Shaping a nanobody against a Roadblock/LC7 domain protein

The target, a Roadblock/LC7 domain-containing protein from Trinickia violacea, has this sequence: MANVDNQSEPLLTLAEYLELSLDEGGLVILARTSEQSFTVYIGDMMDSLGDMRTRGNIAAATALAILEQTSPGWNQIVVGGQTYRFMRTYAQLEEIPATVFTPI

The starting binder is a nanobody of 118 residues: QVQLQESGGGLVQAGGSLRLSCAASGSKLRMTVFGWYRQAPGKEREFVAAIRGGVLMLYADSVKGRFTISRDNAKNTVYLQMNSLKPEDTAVYYCAVTTGRETGVQYWGQGTQVTVSS

A model of the two together, with the target as the first chain:
């Protein structure tokens, strides 16, 4: 259902990072950095990579659930009464596989 | 102003490889995001890959694991290494400069034809 307000913890977590990226003018980058966790980076691609900042680690289960509940390409989700539109893109951060969420 | 010139297209058998090049000229090229798009006959132009800052590479799901984008800053040249080519990769490939969080391409190259035969 396109209009269902998503209150699941993974999508709430994603929404919080999307809000942070909108405030800072960047993208959300999700990269698996250990078997148990993913690291979240927020950065502006027009800046040097020295400005790409770690914003935290999230459990691998949460990150994988975000990936299961979103699609490659264009996404629209409703979380907490707010609509979030973004592109989900496969990426590589140097040599680490990553997923990028780009707010629209 | 930025000008983009693609090369390296051609005819290749399925399973083969090609390397596309995009020579870029103009001001402030280091600060731009370069990408590759493609357009098959009768279809809309679609995103293939982009490179930002030399270390973040983005790929369409249809090409991940097969295509690699890279950049040589000394030559202002962006490359697309295409491996394990399939007939559905047949298209005109365009080099492009994209900006920020907007979805619009500011500059397009003239395109190079890639044809993959079985």
């Amino acid at each position: 259902m396109a209009n269902v307000d998503n209150q699941s913890e993974p999508l709430l977590t994603l929404a919080e990072y999307l809000e942070l990226s909108l405030d800072e003018g960047g993208l959300v980058i999700l990269a698996r950095t250990s078997e148990q966790s993913f690291t979240v980076y927020i950065g502006d691609m027009m800046d040097s990579l020295g400005d790409m900042r770690t914003r935290g680690n999230i459990a691998a289960a949460t990150a994988l659930a975000i990936l299961e509940q979103t699609s490659p390409g264009w996404n629209q989700i409703v979380v907490g009464g707010q609509t979030y539109r973004f592109m989900r893109t496969y990426a590589q951060l140097e040599e680490i596989p990553a997923t990028v969420f780009t707010p629209i | 102003q930025v000008q983009l010139q693609e090369s390296g297209g051609g005819l290749v058998q399925a399973g083969g490889s090609l390397r596309l090049s995009c020579a870029a000229s103009g001001s402030k090229l280091r600060m731009t995001v370069f990408g590759w798009y493609r357009q098959a006959p009768g279809k809309e132009r679609e995103f293939v890959a982009a490179i930002r800052g030399g270390v973040l590479m983005l790929y369409a799901d249809s090409v991940k694991g097969r295509f690699t984008i890279s950049r040589d800053n000394a030559k202002n040249t962006v490359y697309l290494q295409m491996n394990s080519l399939k007939p559905e990769d047949t298209a005109v490939y365009y080099c492009a400069v994209t900006t920020g969080r907007e979805t619009g391409v500011q500059y397009w190259g003239q395109g190079t034809q890639v044809t993959v035969s079985s």

The site includes a target strand running from Thr89 to Leu93, the neighboring strand residues Leu27, Ile29 and Val100, and a stretch from Asp44 to Leu49 that mixes acidic and greasy side chains. The nanobody starts out gripping it mainly with CDR2, whose residues 55, 57 and 59 form backbone hydrogen bonds with the target's Glu94, Gln92 and Tyr90. Numbering is sequential along each chain and follows no antibody scheme.

Nothing here was measured in a lab: all structures and binding effects are computational predictions. Each candidate carries substitutions in the binder and is compared with the working design, the best one so far.

Per the model, Leu58Asn with Tyr59Trp probably lowers affinity for the target. In the starting binder, Leu58 rests against the target's Thr89 and Val100, and Tyr59 lies against its Tyr90. The candidate cannot be placed reliably, so its contacts are unknown. A polar amide may suit that surface poorly, or the larger ring may not fit. The working design stays.

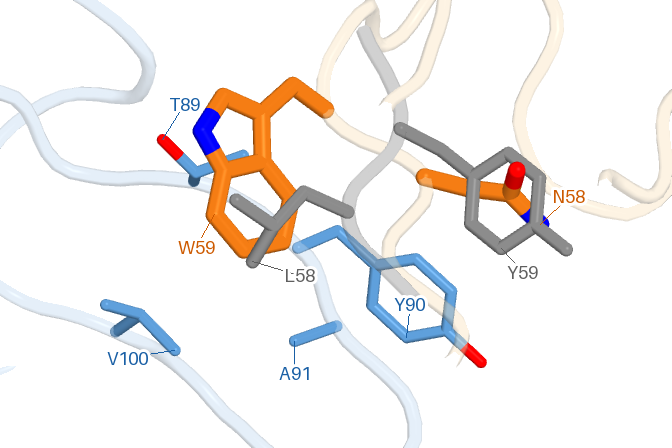
Leu58Asn and Tyr59Trp laid onto the earlier pose near target Thr89, Tyr90 and Val100, with old side chains gray, new ones orange and target residues blue. Each close-up shows one of several predicted models, with close polar atoms joined by dashes; some don't hold up in repeat predictions, and the text doesn't count them.

If Leu56Tyr and Leu58Gln are introduced, the predicted verdict is impaired binding. The binder's Leu56 sits among the target's Met45, Leu93 and Val100, a thoroughly hydrophobic group. No dependable pose emerges for the candidate. Both substitutions bring polar groups to where leucines were, a plausible cost, though their effects cannot be separated. Neither is kept.

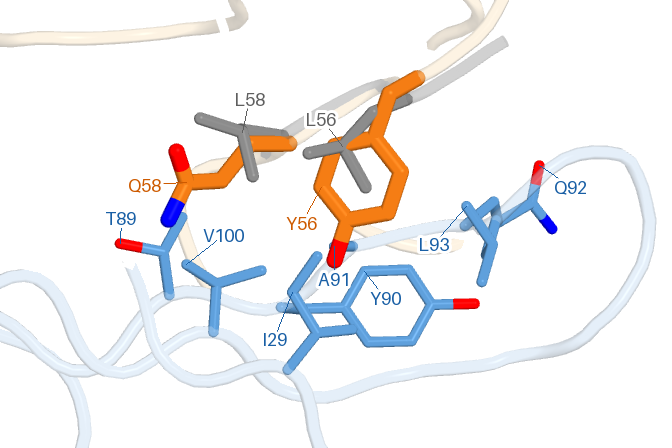
Leu56Tyr and Leu58Gln laid onto the earlier pose beside target Ile29, Thr89, Leu93 and Val100.

Bearing Leu56Met and Tyr59Trp, the binder is expected to bind less strongly. Methionine preserves the greasy character of position 56, yet the model again settles on no convincing arrangement. Its flexible chain may fit less well than branched leucine, or tryptophan may be responsible. The starting sequence remains the working design.

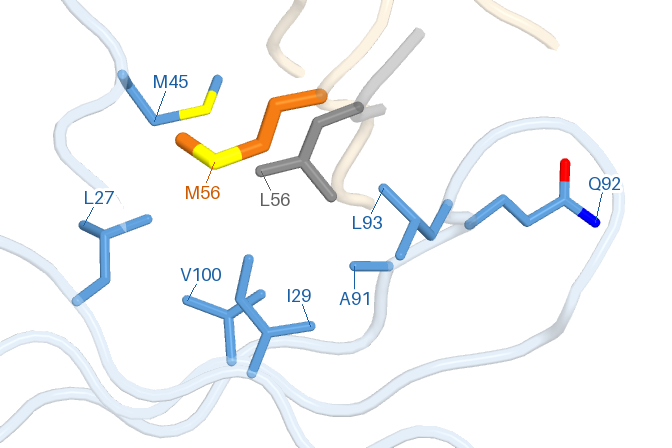
Leu56Met laid onto the earlier pose among target Ile29, Met45, Leu93 and Val100.

The computed effect of Val55Ile on binding is favorable. The binder's valine touches the target's Leu49 and Glu94. Isoleucine keeps those contacts and the backbone hydrogen bond to Glu94, and also reaches target Leu93. The extra carbon probably fills a little hydrophobic space without disturbing the backbone. This becomes the working design.

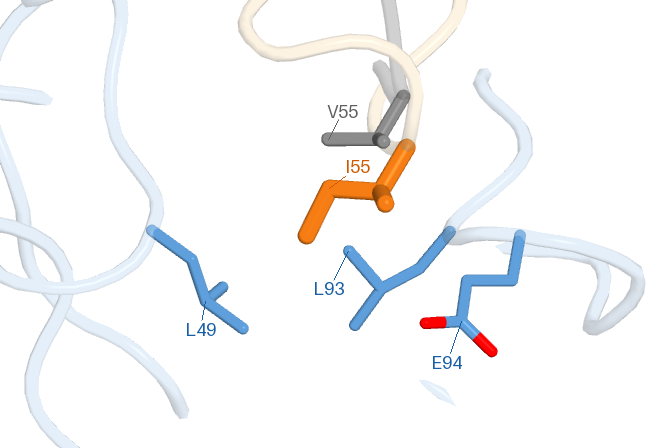
Val55Ile next to target Leu49, Leu93 and Glu94.

Binding after Ile55Phe and Leu58Met is predicted to be stronger. Phenylalanine holds everything isoleucine did and extends to the target's Met45 and Ser48, while methionine takes over leucine's contacts with target Thr89 and Val100. It is tempting to credit the ring, but this comparison cannot say which substitution helps. Both are carried forward.

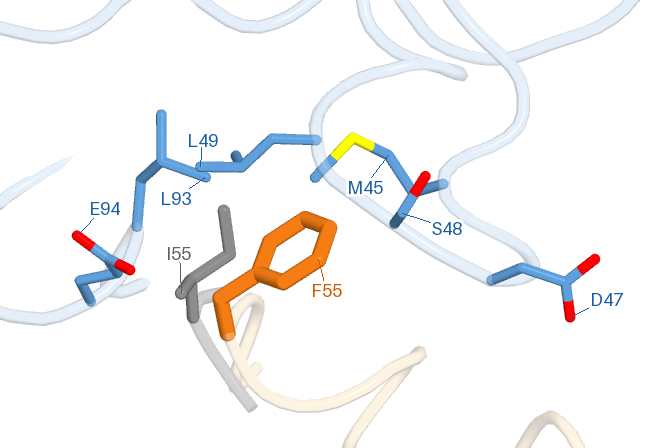
Ile55Phe with target Met45, Ser48, Leu49, Leu93 and Glu94.

Modelled affinity after Leu56Asp stands far below that of the working design. The binder's Leu56 is by now surrounded by the target's Ile29, Met45, Leu93 and Val100, and with aspartate there is no trustworthy pose. Burying a charge among those side chains would mean stripping its water with little to compensate. Leucine stays.

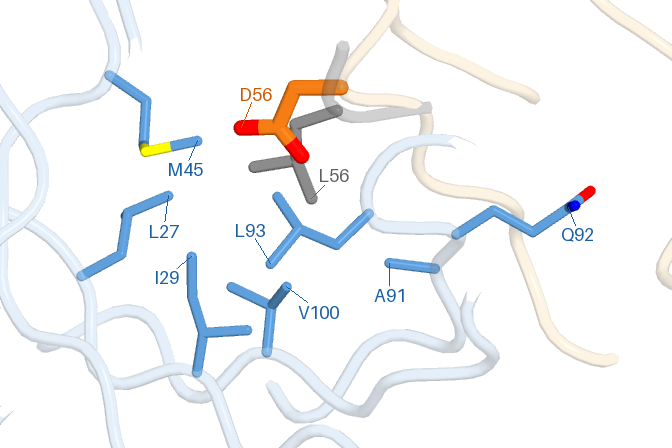
Leu56Asp laid onto the earlier pose among target Ile29, Met45, Leu93 and Val100.

According to the model, Phe55Pro probably reduces affinity. Proline keeps the backbone bond to the target's Glu94 and most neighbors, exchanging target Met45 for Met52. Elsewhere, the binder's Met58 picks up target Met45 and its Arg52 loses target Leu27. Proline's small, rigid ring may shift how the loop sits. It is not adopted.

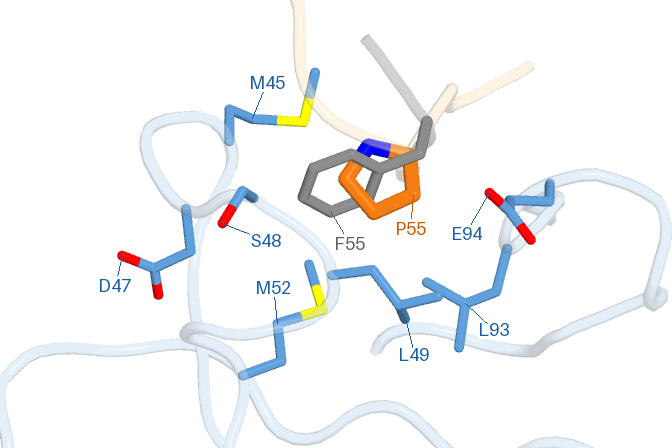
Phe55Pro near target Met45, Leu49, Met52, Leu93 and Glu94.

With Leu56Phe and Tyr59Phe introduced, the forecast is severely impaired binding. The binder's Leu56 and Tyr59 had covered the hydrophobic cluster and target Tyr90 respectively, and the candidate has no clear placement. A ring could be too bulky at 56, or the hydroxyl could matter at 59. The working design is unchanged.

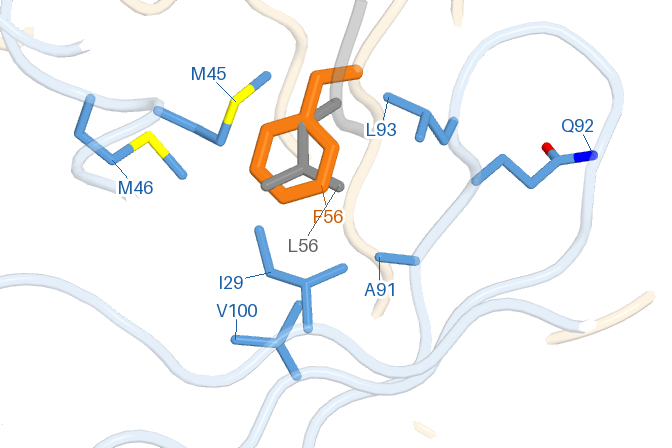
Leu56Phe among target Ile29, Met45, Leu93 and Val100.

Carrying Tyr59Leu, the binder is predicted to bind much less strongly. Leucine still touches the target's Tyr90 and keeps the backbone bond to it, and the binder's Met57 even gains a contact with target Gln92. The contacts do not explain the drop. Perhaps a flat aromatic ring meets Tyr90 better than a branched chain can. Tyrosine is retained.

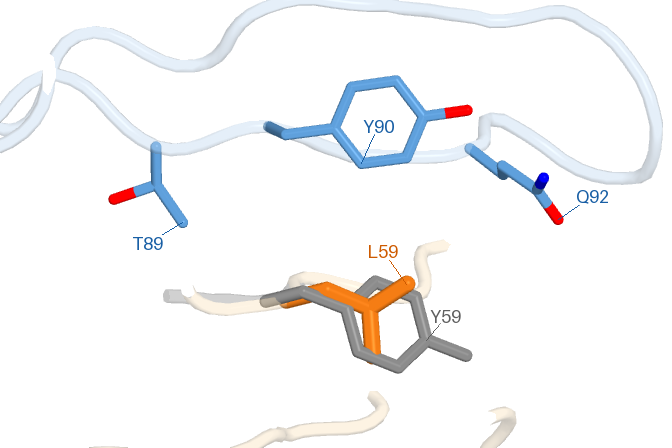
Tyr59Leu beside target Thr89, Tyr90 and Gln92.

The predicted effect of Phe55Ile is favorable. Isoleucine gives up the target's Ser48 but holds Met45, Leu49, Leu93 and Glu94, and the binder's Gly53 gains a backbone hydrogen bond to target Met45. The smaller side chain may let the loop settle closer. This new working design differs from the earlier isoleucine version only by Leu58Met, which suggests that methionine drove the gain when it arrived with phenylalanine.

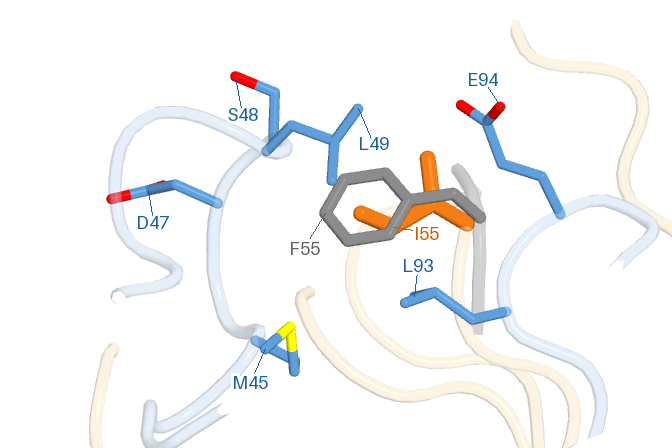
Phe55Ile with target Met45, Ser48, Leu49, Leu93 and Glu94.

Binding after Gly53Arg and Met57Lys is computed to be far weaker. Arginine touches the target's Ser48 but lacks glycine's bond to Met45. Lysine keeps the backbone bond to target Gln92 but loses methionine's contact with Glu94, and forms no salt bridge in return. Although the binder's Arg52 gains a hydrogen bond to the Met45 backbone, contacts with target Leu27, Met46 and Leu93 disappear, suggesting a displaced loop. Both substitutions are dropped.

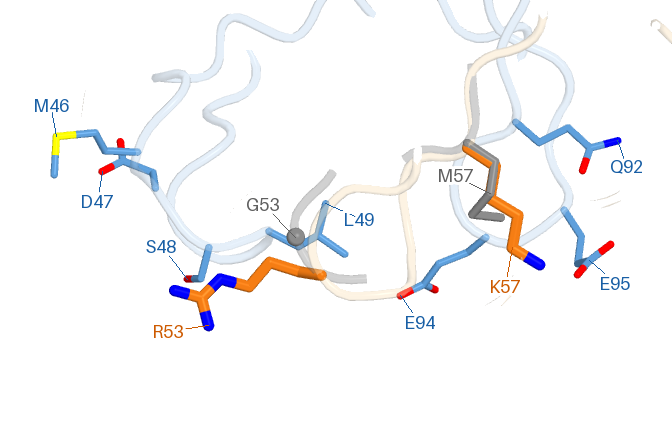
Gly53Arg and Met57Lys near target Ser48, Gln92 and Glu94.

Expected affinity after Gly53Arg alone stands well below that of the working design. The glycine had bonded to the backbone of target Met45, and this time the complex cannot be modelled with confidence. Arginine is thus enough for a large predicted loss, whatever lysine contributed before. The loop may need glycine's small size or its backbone freedom, and glycine stays.

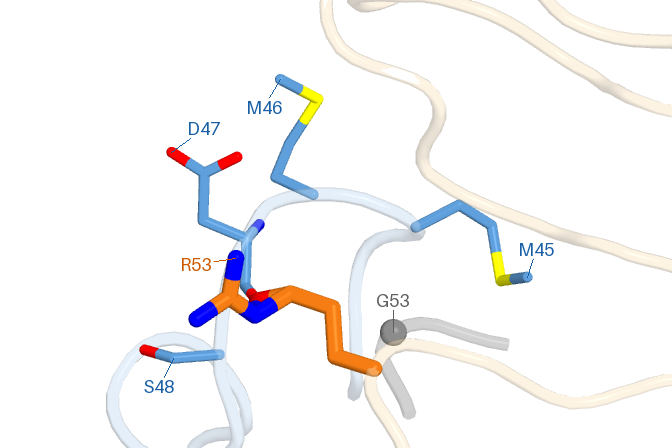
Gly53Arg beside target Met45, Met46, Asp47 and Ser48.

Per the model, Arg52Ser probably weakens binding. The binder's arginine lies along the target's Leu27 and Met45 and hydrogen bonds to the backbone of Asp44. Serine keeps only Met45. Other binder residues gain contacts with target Met45 and Met52, but Gly53 loses its bond and Met57 leaves target Glu94. Serine is probably too short to do arginine's job, and is not kept.

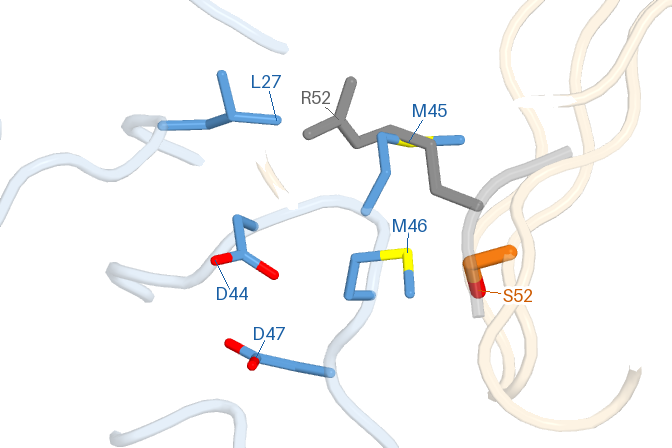
Arg52Ser near target Leu27, Asp44 and Met45.

If Leu56Asp is introduced into the current working design, the predicted verdict is again heavy impairment. Leucine's contacts with target Ile29, Met45, Leu93 and Val100 give way to an uncertain pose. The charge seems as unwelcome beside the binder's Ile55 as it was beside Phe55, so leucine remains.

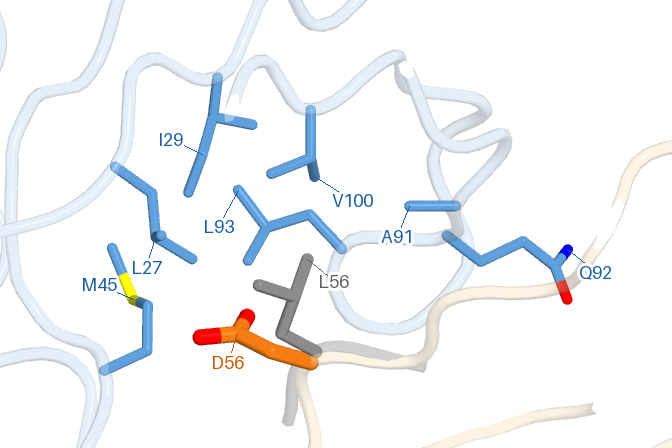
Leu56Asp laid onto the earlier pose, surrounded by target Ile29, Met45, Leu93 and Val100.

Bearing Thr32Ile and Gly53Arg, the binder is expected to bind far less strongly. Its Thr32, in CDR1, touches the target's Met46, and Gly53 bonds to target Met45, but the candidate yields no reliable structure of the complex. Since Gly53Arg does similar damage alone, this says little about isoleucine. Neither is carried forward.

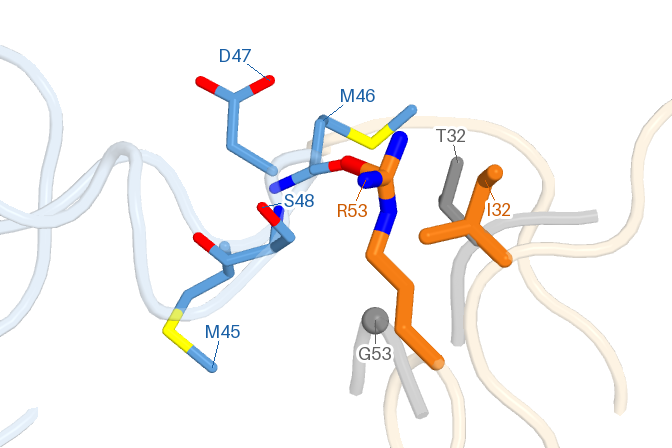
Thr32Ile and Gly53Arg near target Met45, Met46 and Asp47.

The modelled effect of Arg30Asn with Met58Thr is strongly detrimental. In CDR1, Arg30 forms a salt bridge with the target's Asp47, while neutral asparagine makes no lasting contact. Threonine at 58 keeps target Val100 and trades Thr89 for Ala91. The hydrogen bonds from the binder's Arg52 and Gly53 also vanish. Losing the charge pair and shortening a greasy side chain could each contribute. The working design holds.

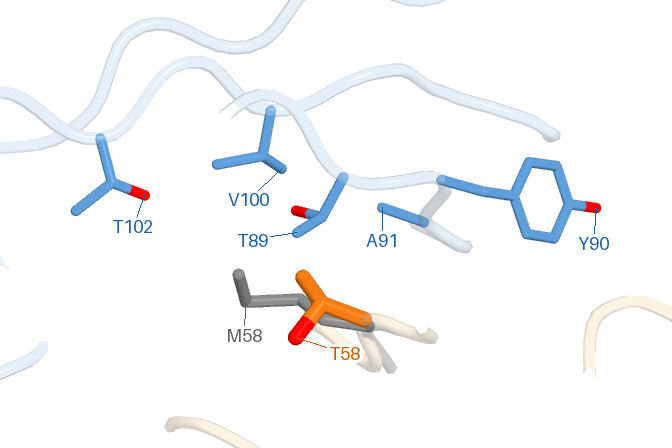
Met58Thr beside target Thr89, Ala91 and Val100.

Binding after Val33Gln and Phe34Met is predicted to be stronger. Neither new residue touches the target steadily, and valine's contact with target Met46 is lost. The gains are in CDR3, where the binder's Arg101 meets target Met46 and its Thr103 meets Gly26 and Leu27. Meanwhile, the binder's Arg52 leaves target Leu27, Met58 leaves Thr89, and Gly53 loses its bond. The pair may act indirectly by repositioning CDR3, though neither can be credited alone. Both enter the working design.

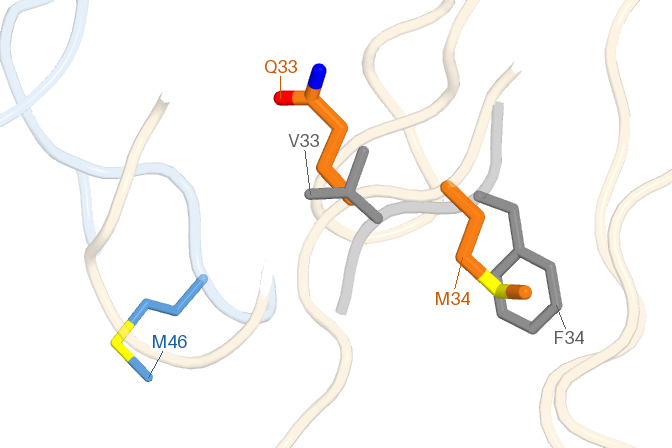
Val33Gln and Phe34Met near target Met46.

Computed affinity after Arg52Ile and Tyr59Ser stands far below that of the working design. Isoleucine touches the target's Met45 but cannot make arginine's hydrogen bond to Asp44. Serine keeps the backbone bond to target Tyr90 without packing against it. The binder's Met58 regains target Thr89, but Leu56 loses Ile29 and Thr103 loses Gly26 and Leu27. Both positions also fared worse when changed singly, so each may contribute. The pair is set aside.

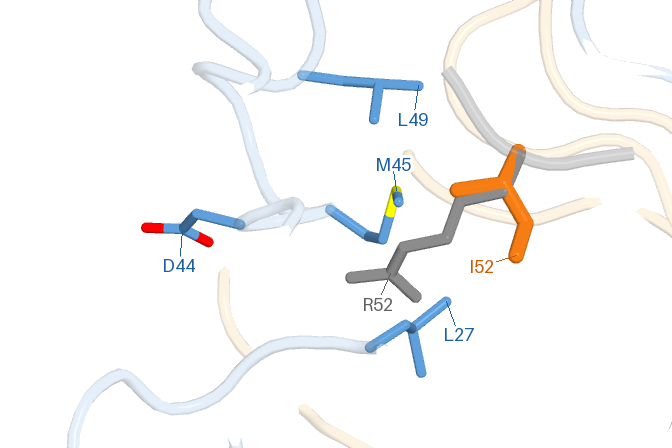
Arg52Ile near target Leu27, Asp44 and Met45.

The best design overall carries Val33Gln, Phe34Met, Val55Ile and Leu58Met. It is predicted to bind far better than the start, with a confidently modelled interface, and its sequence is: QVQLQESGGGLVQAGGSLRLSCAASGSKLRMTQMGWYRQAPGKEREFVAAIRGGILMMYADSVKGRFTISRDNAKNTVYLQMNSLKPEDTAVYYCAVTTGRETGVQYWGQGTQVTVSS

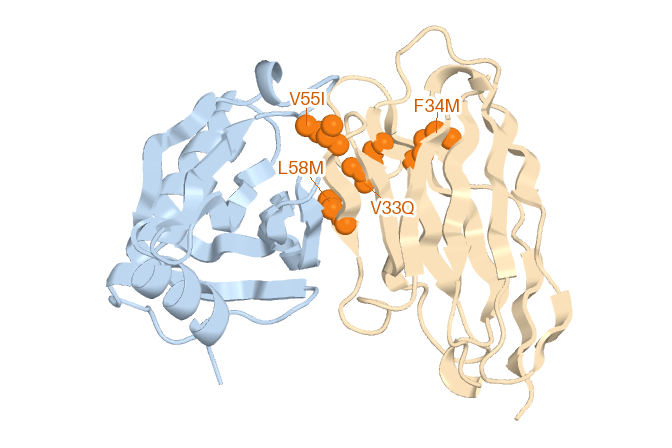
The whole final complex, with the target pale blue, the binder pale orange and side chains that differ from the start as orange spheres.

For this target, the predictions favor a CDR2 that pairs its backbone with the target's Tyr90, Gln92 and Glu94 and adds well-fitted side chains. On the binder, that means a medium, branched hydrophobe at 55, leucine at 56 against target Ile29, Leu93 and Val100, methionine at 58 over Val100, and tyrosine at 59 against Tyr90. They also favor glycine at 53 and a long hydrogen bond donor, arginine, at 52.

Around that core, the best model pairs the binder's Arg30 and Arg101 with the target's Asp47 and Asp44, and brings in CDR3 when Gln33 and Met34 are present. Framework residues Phe47, Asp61 and Lys64 add contacts, though none was varied. The predictions argue against a negative charge at 56, arginine at 53, proline at 55, shortening Arg52, and giving up the ring at 59. Extra bulk helps only up to a point: phenylalanine at 55 reaches further across the target, yet isoleucine is predicted to bind better.